User: What surface of the target, a glucokinase from Burkholderiales, does this antibody Fv cover?
Target: MSLPPFESPRLLADIGGTYARFTLEMAPGEFLHTRSLKCAEHADFHAAVTAYLSGLTTLALPPIKNAAVAIANPVSGDSVRMTNYHWQFSIEAMRERLGFDHLLVVNDFT
Starting Fv: VH: QVQLQETGGGLVQPGGSMKISCVTSGFTFSQSSMSWVRQSPGKGLEWVAEIGSSSYKTTTYYAPSVKGRFTVSRDDSQNMVYLQMNNLRAEDTGIYYCAQIDSFTNGLAYWGQGTTVTVSS VL: DIVLTQTPLTLPVSPGQRATISCRASQSRSIMFGGIMNWYQQKPGQPPKLLVHAVSELASGVPARFSGSGSGTDFTLTIHPVEPEDFATYYCQQEEDDRATFGGGTKLEIK

Structure prediction before any mutation:
Amino acid sequence: MSLPPFESPRLLADIGGTYARFTLEMAPGEFLHTRSLKCAEHADFHAAVTAYLSGLTTLALPPIKNAAVAIANPVSGDSVRMTNYHWQFSIEAMRERLGFDHLLVVNDFT
Amino acid sequence: QVQLQETGGGLVQPGGSMKISCVTSGFTFSQSSMSWVRQSPGKGLEWVAEIGSSSYKTTTYYAPSVKGRFTVSRDDSQNMVYLQMNNLRAEDTGIYYCAQIDSFTNGLAYWGQGTTVTVSS
Amino acid sequence: DIVLTQTPLTLPVSPGQRATISCRASQSRSIMFGGIMNWYQQKPGQPPKLLVHAVSELASGVPARFSGSGSGTDFTLTIHPVEPEDFATYYCQQEEDDRATFGGGTKLEIK
Repeated sequence: MSLPPFESPRLLADIGGTYARFTLEMAPGEFLHTRSLKCAEHADFHAAVTAYLSGLTTLALPPIKNAAVAIANPVSGDSVRMTNYHWQFSIEAMRERLGFDHLLVVNDFT
Repeated sequence: QVQLQETGGGLVQPGGSMKISCVTSGFTFSQSSMSWVRQSPGKGLEWVAEIGSSSYKTTTYYAPSVKGRFTVSRDDSQNMVYLQMNNLRAEDTGIYYCAQIDSFTNGLAYWGQGTTVTVSS
Repeated sequence: DIVLTQTPLTLPVSPGQRATISCRASQSRSIMFGGIMNWYQQKPGQPPKLLVHAVSELASGVPARFSGSGSGTDFTLTIHPVEPEDFATYYCQQEEDDRATFGGGTKLEIK
């Protein structure tokens, strides 16, 4: 349901139809390194997240272990599907691929 | 060490065509998105066109004022980006800058010195 | 379409003073946990130079007297204290719907 107590920066993402936007929550409510990536320029969600994280490698950050992702589509079970770019993944498989302890995916009600 | 240099500007009549170029060095061009931005005496900066990197699928984007008349393209083997301008109008007059887009911030990190395009009878 | 409105158009200041330049977006481009806005400086006869990205993050080599802030539709660039080399024109910039948009510019002039 929610991420664990705050111990390290958290990866937050807001994935819309055109942009995948990422930030780090450095402390509760404190955001840094907000970036906007175009969905059309990345093959899938993993490619987009990896591109974002690779841009952070020159920073002396603690390991990022936890992430929360807001998407425009309903979330049902472990499968995520996005209509505009056919990005699809298993939440558990994605968590393992990215090396995270927790990956939360929720619907961004707008 | 990052360098961008525009060439090909000059005088052209309304309705005419012109192609301008930008040669780049000092960065991995094929992984970079590139933008054309123009500046005219009565106006500030105006974004014109963008071409995405070749890392996945190359995409192009145009300002409404030039869509259908301008075509942006790239040649990664020569580290070049181009802007083909057709059916030119007086309001297309200005200095045309080539710039490298920072894909993480969508900011224009490095700019050329610009080439002047004058559309006049 | 997003429109960026900068105020003032011209800002007379003396060296040592504080300068505040505003940029208002016609629509909010803030994500749930942040915002996007870039700032550029342009001196006569030169191309623009990126100063600030992601609202408040300084580009490499930009002095700490520059700062950016804002959220929602209202963003500011602050210069404190103003130095003689800071007299230039400043532009805000944001991207929406695969389009980049610049503000109209604010000319910082010596008073």

Advisor: It lies across several strands and the adjoining helices and loops. The target offers a nonpolar patch around Leu12, Phe22 and Phe31, basic Arg21, Arg35 and Lys38, and acidic Asp14 and Glu41. Structures and changes in binding are all predictions here, never measurements. Numbering is sequential along each chain; residues marked heavy or light are the antibody's, and the rest are the target's. Each step is compared with the incumbent, the best design so far.

User: What do light M32N in CDR-L1 and light E57T in CDR-L2 do?

Advisor: Predicted affinity falls sharply. Light Met32 only grazes Asp14 and Ala70, whereas light Glu57 forms a salt bridge with Arg35 and hydrogen-bonds to the His33 backbone. Threonine cannot supply that charge, a plausible cause, but the variant cannot be placed reliably on the target, so its contacts are unknown.

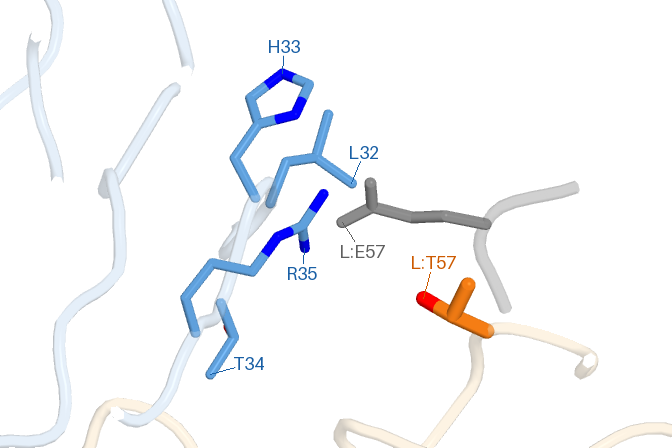
Light E57T near target His33 and Arg35, with the old side chain gray, the new one orange and target residues blue. The close-ups each come from a single predicted structure, whose polar contacts are dashed; the description keeps to bonds found in a majority of the models.

User: And light I31D with light I36L, both in CDR-L1?

Advisor: They are predicted to improve binding and give the new incumbent. Light Leu36 settles against Thr34 and Arg35, where isoleucine made only glancing contact. Light Asp31 gives up isoleucine's packing against Arg21 and sits near the like-charged Asp14, but light Arg29 now pairs with Asp14, and light Met32 reaches Phe31. A better-seated loop may outweigh the repulsion, though neither substitution can be credited alone.

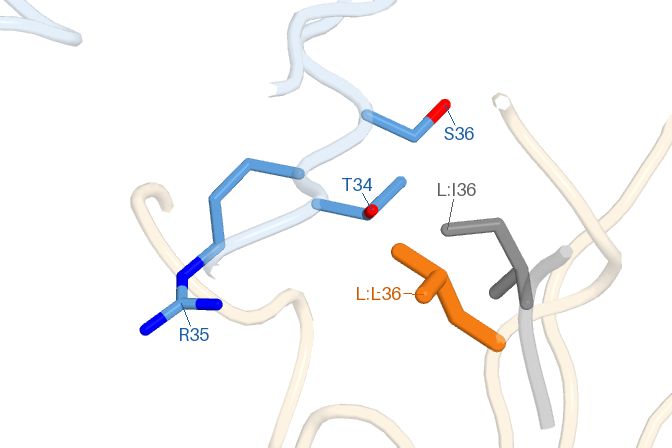
Light I36L beside target Thr34, Arg35 and Ser36.

User: What about heavy S103W in CDR-H3 with light D98N in CDR-L3?

Advisor: This pair scores above the incumbent and replaces it. Heavy Trp103 rests on Leu37 and Ala51, while serine merely brushed Ser36 and Leu37. Light Asn98 keeps the backbone hydrogen bond to Tyr19 and adds one to Lys38. Either the extra nonpolar contact or the new bond could contribute.

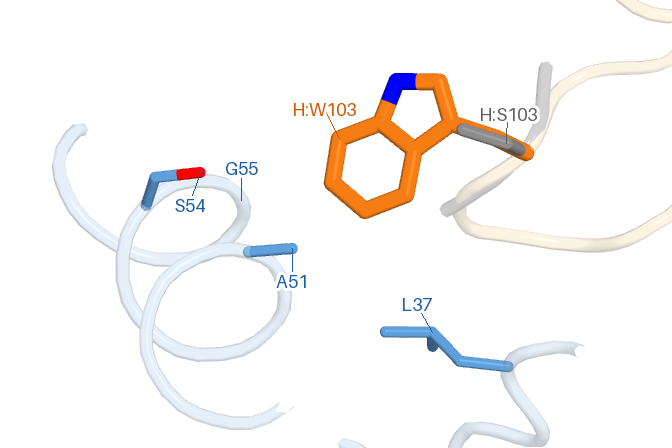
Heavy S103W with target Leu37 and Ala51.

User: Suppose heavy S53K in CDR-H2 comes with the reversal, heavy W103S?

Advisor: Predicted binding is essentially unchanged, so the incumbent stays. Heavy Ser53 hydrogen-bonds to Glu41; lysine lies against that residue without forming a salt bridge. Heavy Ser103 loses the tryptophan's packing but picks up its own hydrogen bond to Glu41, so the changes may offset each other.

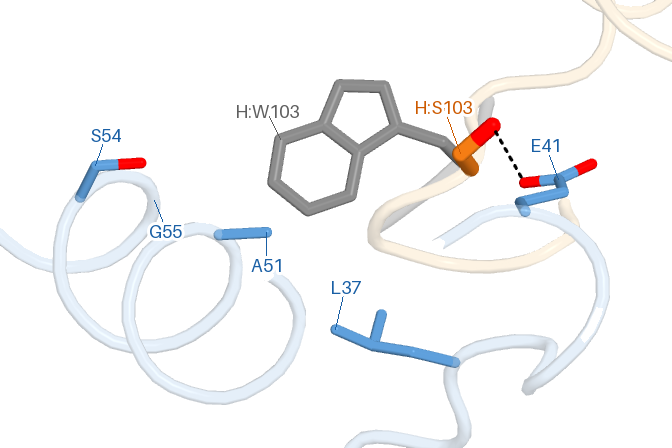
Heavy W103S near target Leu37, Glu41 and Ala51.

User: How do heavy F104V and heavy N106L fare in CDR-H3?

Advisor: They are expected to reduce affinity greatly. Heavy Phe104 spans Arg35 and the helix residues Tyr52, Gly55 and Leu56, and its backbone hydrogen-bonds to Arg35. Valine retains only the packing against Arg35. Heavy Leu106 trades asparagine's hydrogen bond to the Ser36 backbone for contact with Tyr19, Ser36 and Lys38. Losing the ring's reach to the helix is a likely cost.

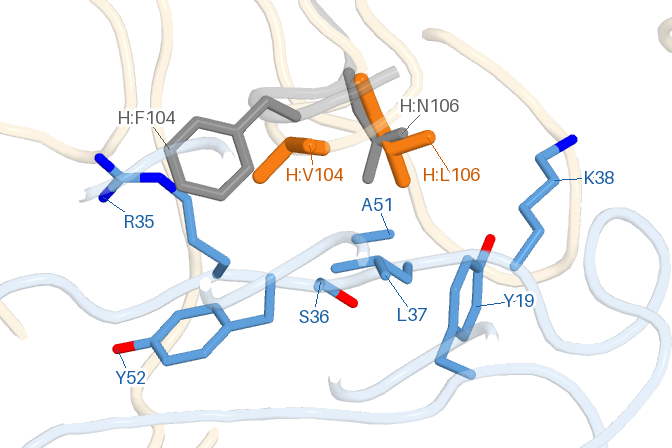
Heavy F104V and N106L among target Tyr19, Arg35, Ser36, Lys38 and Tyr52.

User: And heavy Y56E in CDR-H2 with heavy F104N?

Advisor: The design scores far below the incumbent. Heavy Asn104 preserves the backbone bond to Arg35 but none of the ring's packing. Heavy Tyr56 covers Glu41, His42 and Ala43, while glutamate touches only His42, and heavy Ser53 lets go of Glu41. Lost aromatic surface and added negative charge near Glu41 could both be responsible.

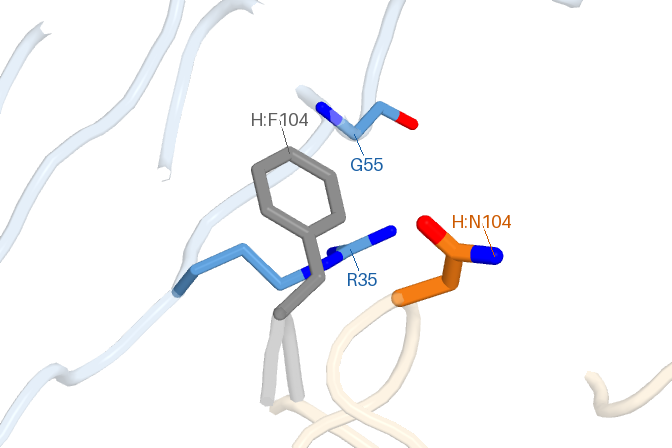
Heavy F104N near target Arg35 and Gly55, with the old binder laid onto the new pose.

User: What happens with heavy W103S and heavy G107S, both in CDR-H3?

Advisor: Predicted affinity rises, and this becomes the incumbent. Heavy Ser103 surrenders the packing against Leu37 and Ala51, and heavy position 107 has no steady target contact as either glycine or serine. The contacts do not explain the gain. Serine might restrict the loop's flexibility, but that is conjecture.

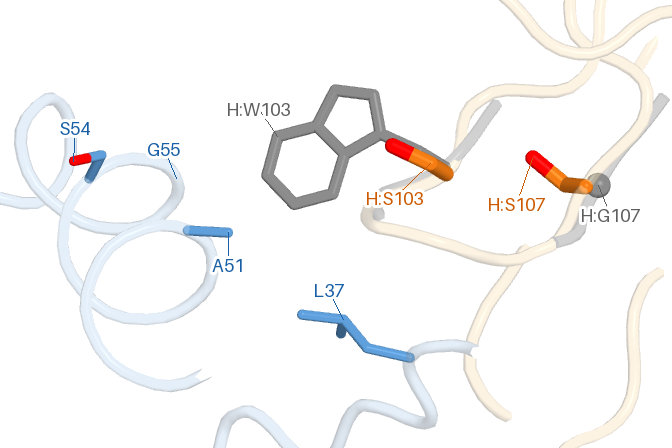
Heavy W103S and G107S, with target Leu37 and Ala51.

User: How about light F33W in CDR-L1 with light N98S?

Advisor: Predicted binding is reduced. Light Phe33 nestles among Leu12, Ala13, Asp14, Arg21, Phe22, Thr23 and Phe109, and tryptophan touches the same residues, so its bulk reaches nothing new. Light Ser98 holds the Tyr19 backbone bond but drops the bond to Lys38. That loss, or a poorer fit of the larger ring, may account for the decline.

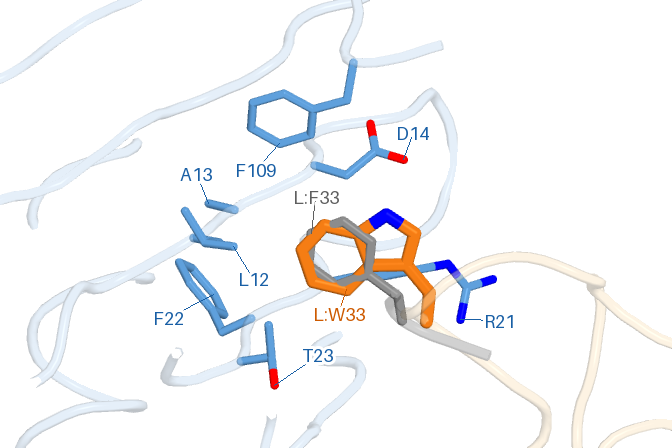
Light F33W among target Leu12, Asp14, Arg21, Phe22 and Phe109.

User: What of heavy S33R in CDR-H1 with heavy Y56W?

Advisor: Predicted affinity holds about level, and the incumbent remains. Heavy Trp56 covers His42 and Ala43 just as tyrosine does. Heavy Ser33 hardly reaches Glu41; arginine lies against both Glu41 and Lys38, but repulsion from the lysine may cancel any benefit.

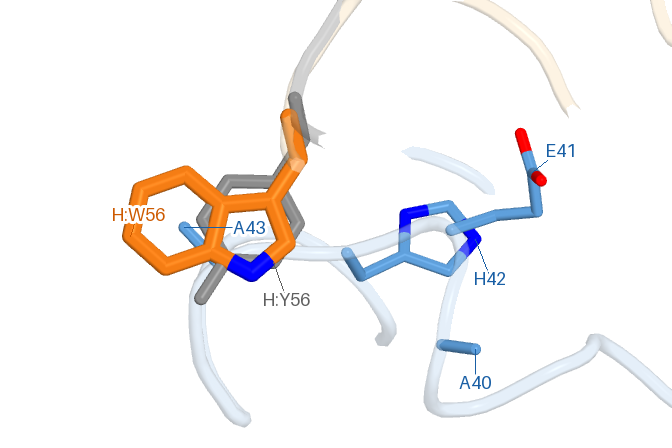
Heavy Y56W beside target His42 and Ala43.

User: And heavy Y56F with light D31S?

Advisor: Again, predicted binding is about the same, and neither is kept. Heavy Phe56 maintains the contact with His42 and Ala43, suggesting the hydroxyl is dispensable. Light Ser31 removes the like-charge encounter with Asp14 but makes no steady contact, and light Arg29 loses its salt bridge to Asp14, perhaps an even trade.

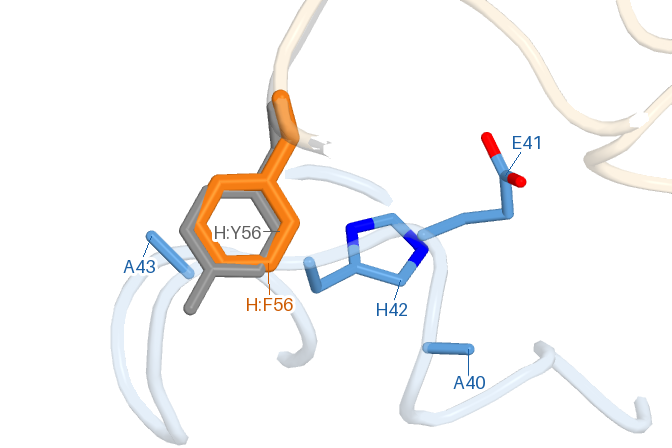
Heavy Y56F next to target His42 and Ala43.

User: What follows from light R29W in CDR-L1 and light H53W in the framework?

Advisor: They are predicted to impair binding severely. Light Arg29 pairs with Asp14 and leans on Arg21 despite their like charges; tryptophan only skims Arg21. Light Trp53 presses against Arg35, which histidine scarcely met, and heavy Phe104 loses Leu56. Crowding around Arg35 may be involved, but the two substitutions cannot be separated.

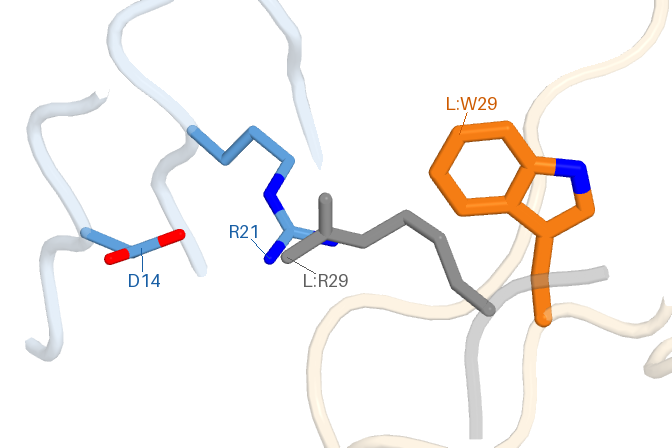
Light R29W near target Asp14 and Arg21.

User: What about heavy S53D with light E95L in CDR-L3?

Advisor: Predicted affinity drops steeply. Light Glu95 forms a salt bridge with Lys38 and hydrogen-bonds to Tyr19; leucine still touches Tyr19 but can make neither bond. Heavy Asp53 loses serine's hydrogen bonds to Glu41, plausibly because the carboxylates repel. Both sides of the Lys38 and Glu41 polar network are thus disrupted.

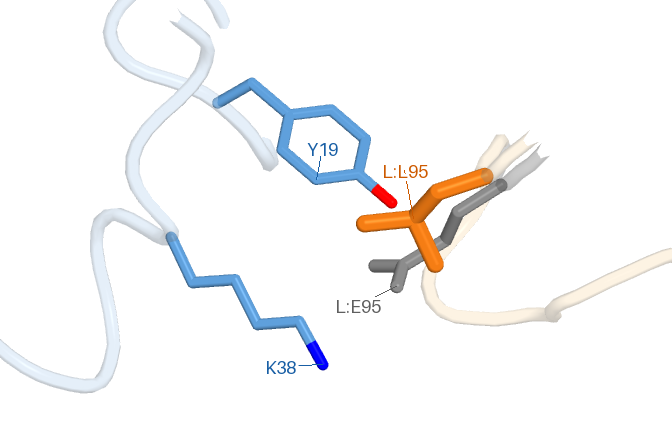
Light E95L with target Tyr19 and Lys38.

User: How does light F33Y do alongside light N98D?

Advisor: It scores well below the incumbent, a large loss. Light Tyr33 keeps Leu12, Asp14 and Thr23 and reaches Thr34, but leaves Ala13, Arg21, Phe22 and Phe109. Its hydroxyl may suit that largely nonpolar site poorly. Light Asp98 lacks the hydrogen bond to Lys38 despite its favorable charge, and heavy Ser53 also releases Glu41.

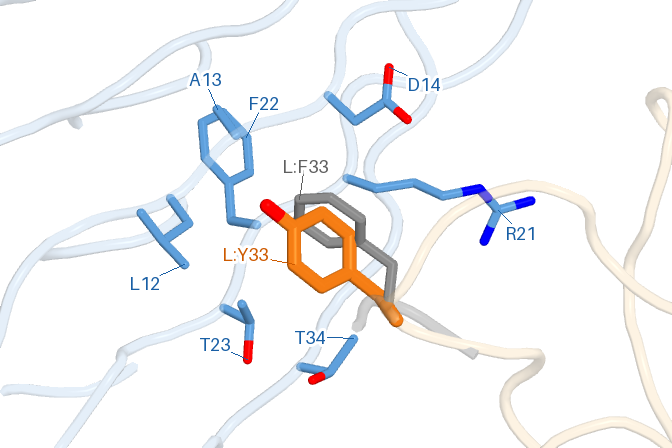
Light F33Y among target Leu12, Asp14, Phe22, Thr23 and Thr34.

User: And heavy Y56F with heavy S103T?

Advisor: No clear change in binding is predicted, so the incumbent stands. Heavy Phe56 again lies over His42 and Ala43, and heavy Thr103, like serine, only brushes Ser36 and Leu37. Both conservative changes appear tolerated.

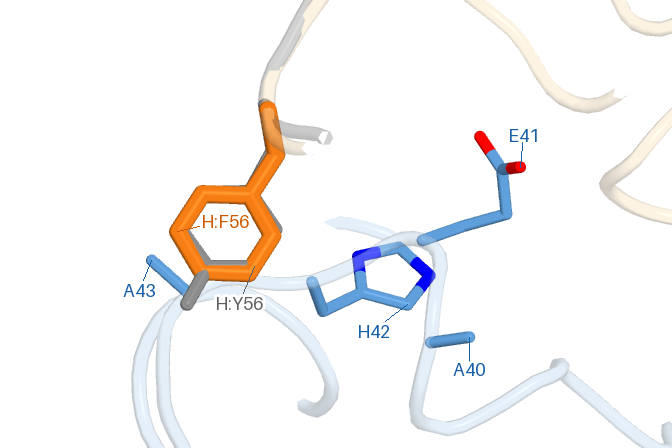
Heavy Y56F by target Glu41, His42 and Ala43.

User: What do light R29F and light F33Q do together?

Advisor: They are expected to reduce affinity. Light Gln33 exchanges the ring's extensive packing for a hydrogen bond to the Gly16 backbone, and light Met32 slips off Leu12 and Phe31. Light Phe29 cannot pair with Asp14 and only grazes Arg21. The new bond probably does not repay the uncovered nonpolar surface.

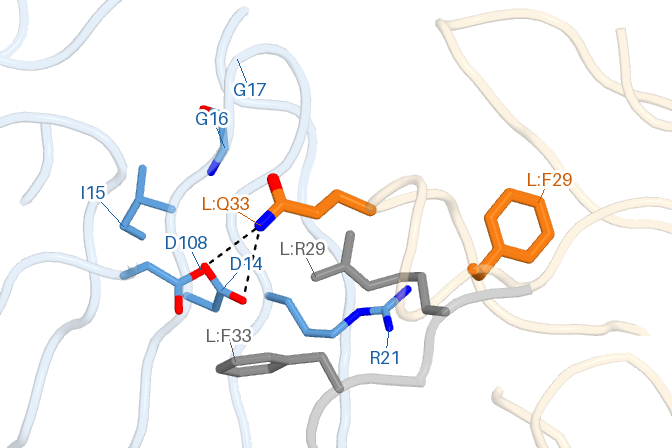
Light F33Q and R29F near target Asp14, Gly16 and Arg21, with the old binder laid onto the new pose.

User: How about heavy K57Y in CDR-H2 with heavy N106T?

Advisor: The pair is predicted to impair binding. Heavy Lys57 lightly touches Ala40 and Glu41, whereas tyrosine rests on Ala40 and hydrogen-bonds to the Tyr85 backbone. Heavy Thr106 bonds to the Ser36 backbone, which asparagine only skirts in this incumbent. These added contacts leave the decline unexplained.

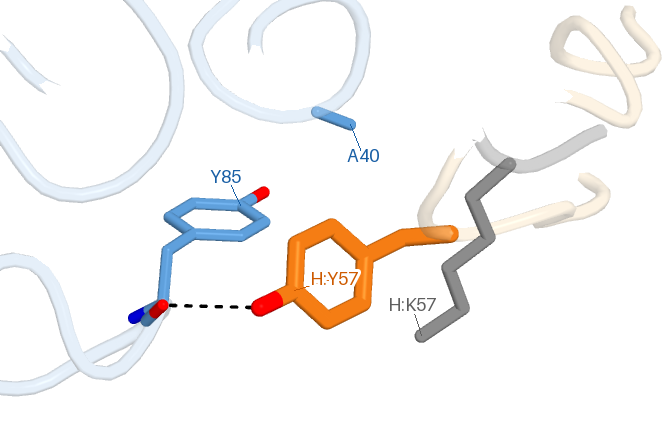
Heavy K57Y with target Ala40 and Tyr85.

User: And light R29H with light M32Q?

Advisor: Predicted binding is roughly unchanged, and the incumbent is retained. Light His29 has no steady contact, and light Gln32 gives up methionine's packing against Leu12, Phe31 and Phe109, just brushing the last. Light Asp31 gains a salt bridge with Arg21, which may compensate. Neither light Arg29 nor light Met32 therefore looks indispensable.

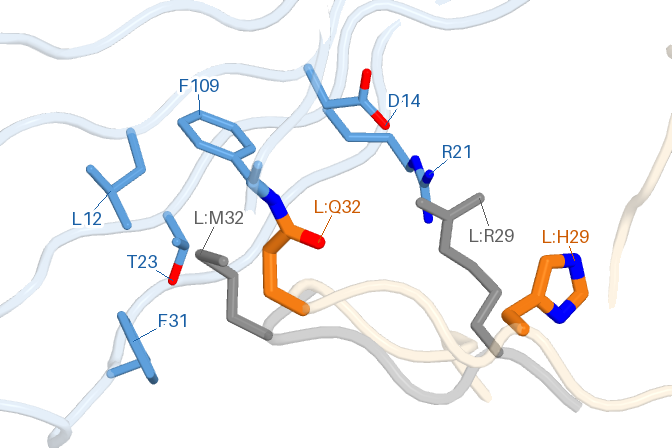
Light M32Q and R29H near target Leu12, Asp14, Arg21, Phe31 and Phe109.

User: Which design comes out best overall?

Advisor: The one carrying light I31D, I36L and D98N with heavy G107S, heavy position 103 having returned to serine. It scores far above the start, and its modelled interface is confident.
Its sequence: VH: QVQLQETGGGLVQPGGSMKISCVTSGFTFSQSSMSWVRQSPGKGLEWVAEIGSSSYKTTTYYAPSVKGRFTVSRDDSQNMVYLQMNNLRAEDTGIYYCAQIDSFTNSLAYWGQGTTVTVSS VL: DIVLTQTPLTLPVSPGQRATISCRASQSRSDMFGGLMNWYQQKPGQPPKLLVHAVSELASGVPARFSGSGSGTDFTLTIHPVEPEDFATYYCQQEEDNRATFGGGTKLEIK

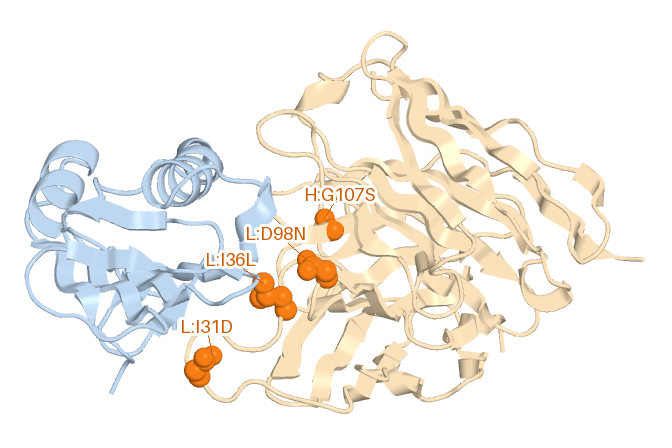
The final complex, with the target pale blue, the binder pale orange and side chains that differ from the start as orange spheres.

User: What does this target want from a binder?

Advisor: Substitutions came in pairs, so individual roles are inferred. The predictions favor phenylalanine at light 33, in the patch around Leu12 and Phe22, and at heavy 104, reaching from Arg35 to the helix. Heavy 56 accepts any of phenylalanine, tyrosine or tryptophan over His42 and Ala43, and leucine suits light 36 against Thr34 and Arg35.

They also favor acids facing the basic residues: light Glu57 at Arg35, light Glu96 at Arg21, and light Glu95 and heavy Glu50 at Lys38. Light Asn98 adds a hydrogen bond to Lys38, and heavy Ser53 bonds to Glu41. Heavy 103 needs no bulk, and the best design has serine there and at heavy 107.

The predictions argue against shrinking heavy Phe104, replacing light Phe33 even with another aromatic, removing the acids at light 57 or 95, placing acids near Glu41, and combining tryptophans at light 29 and 53.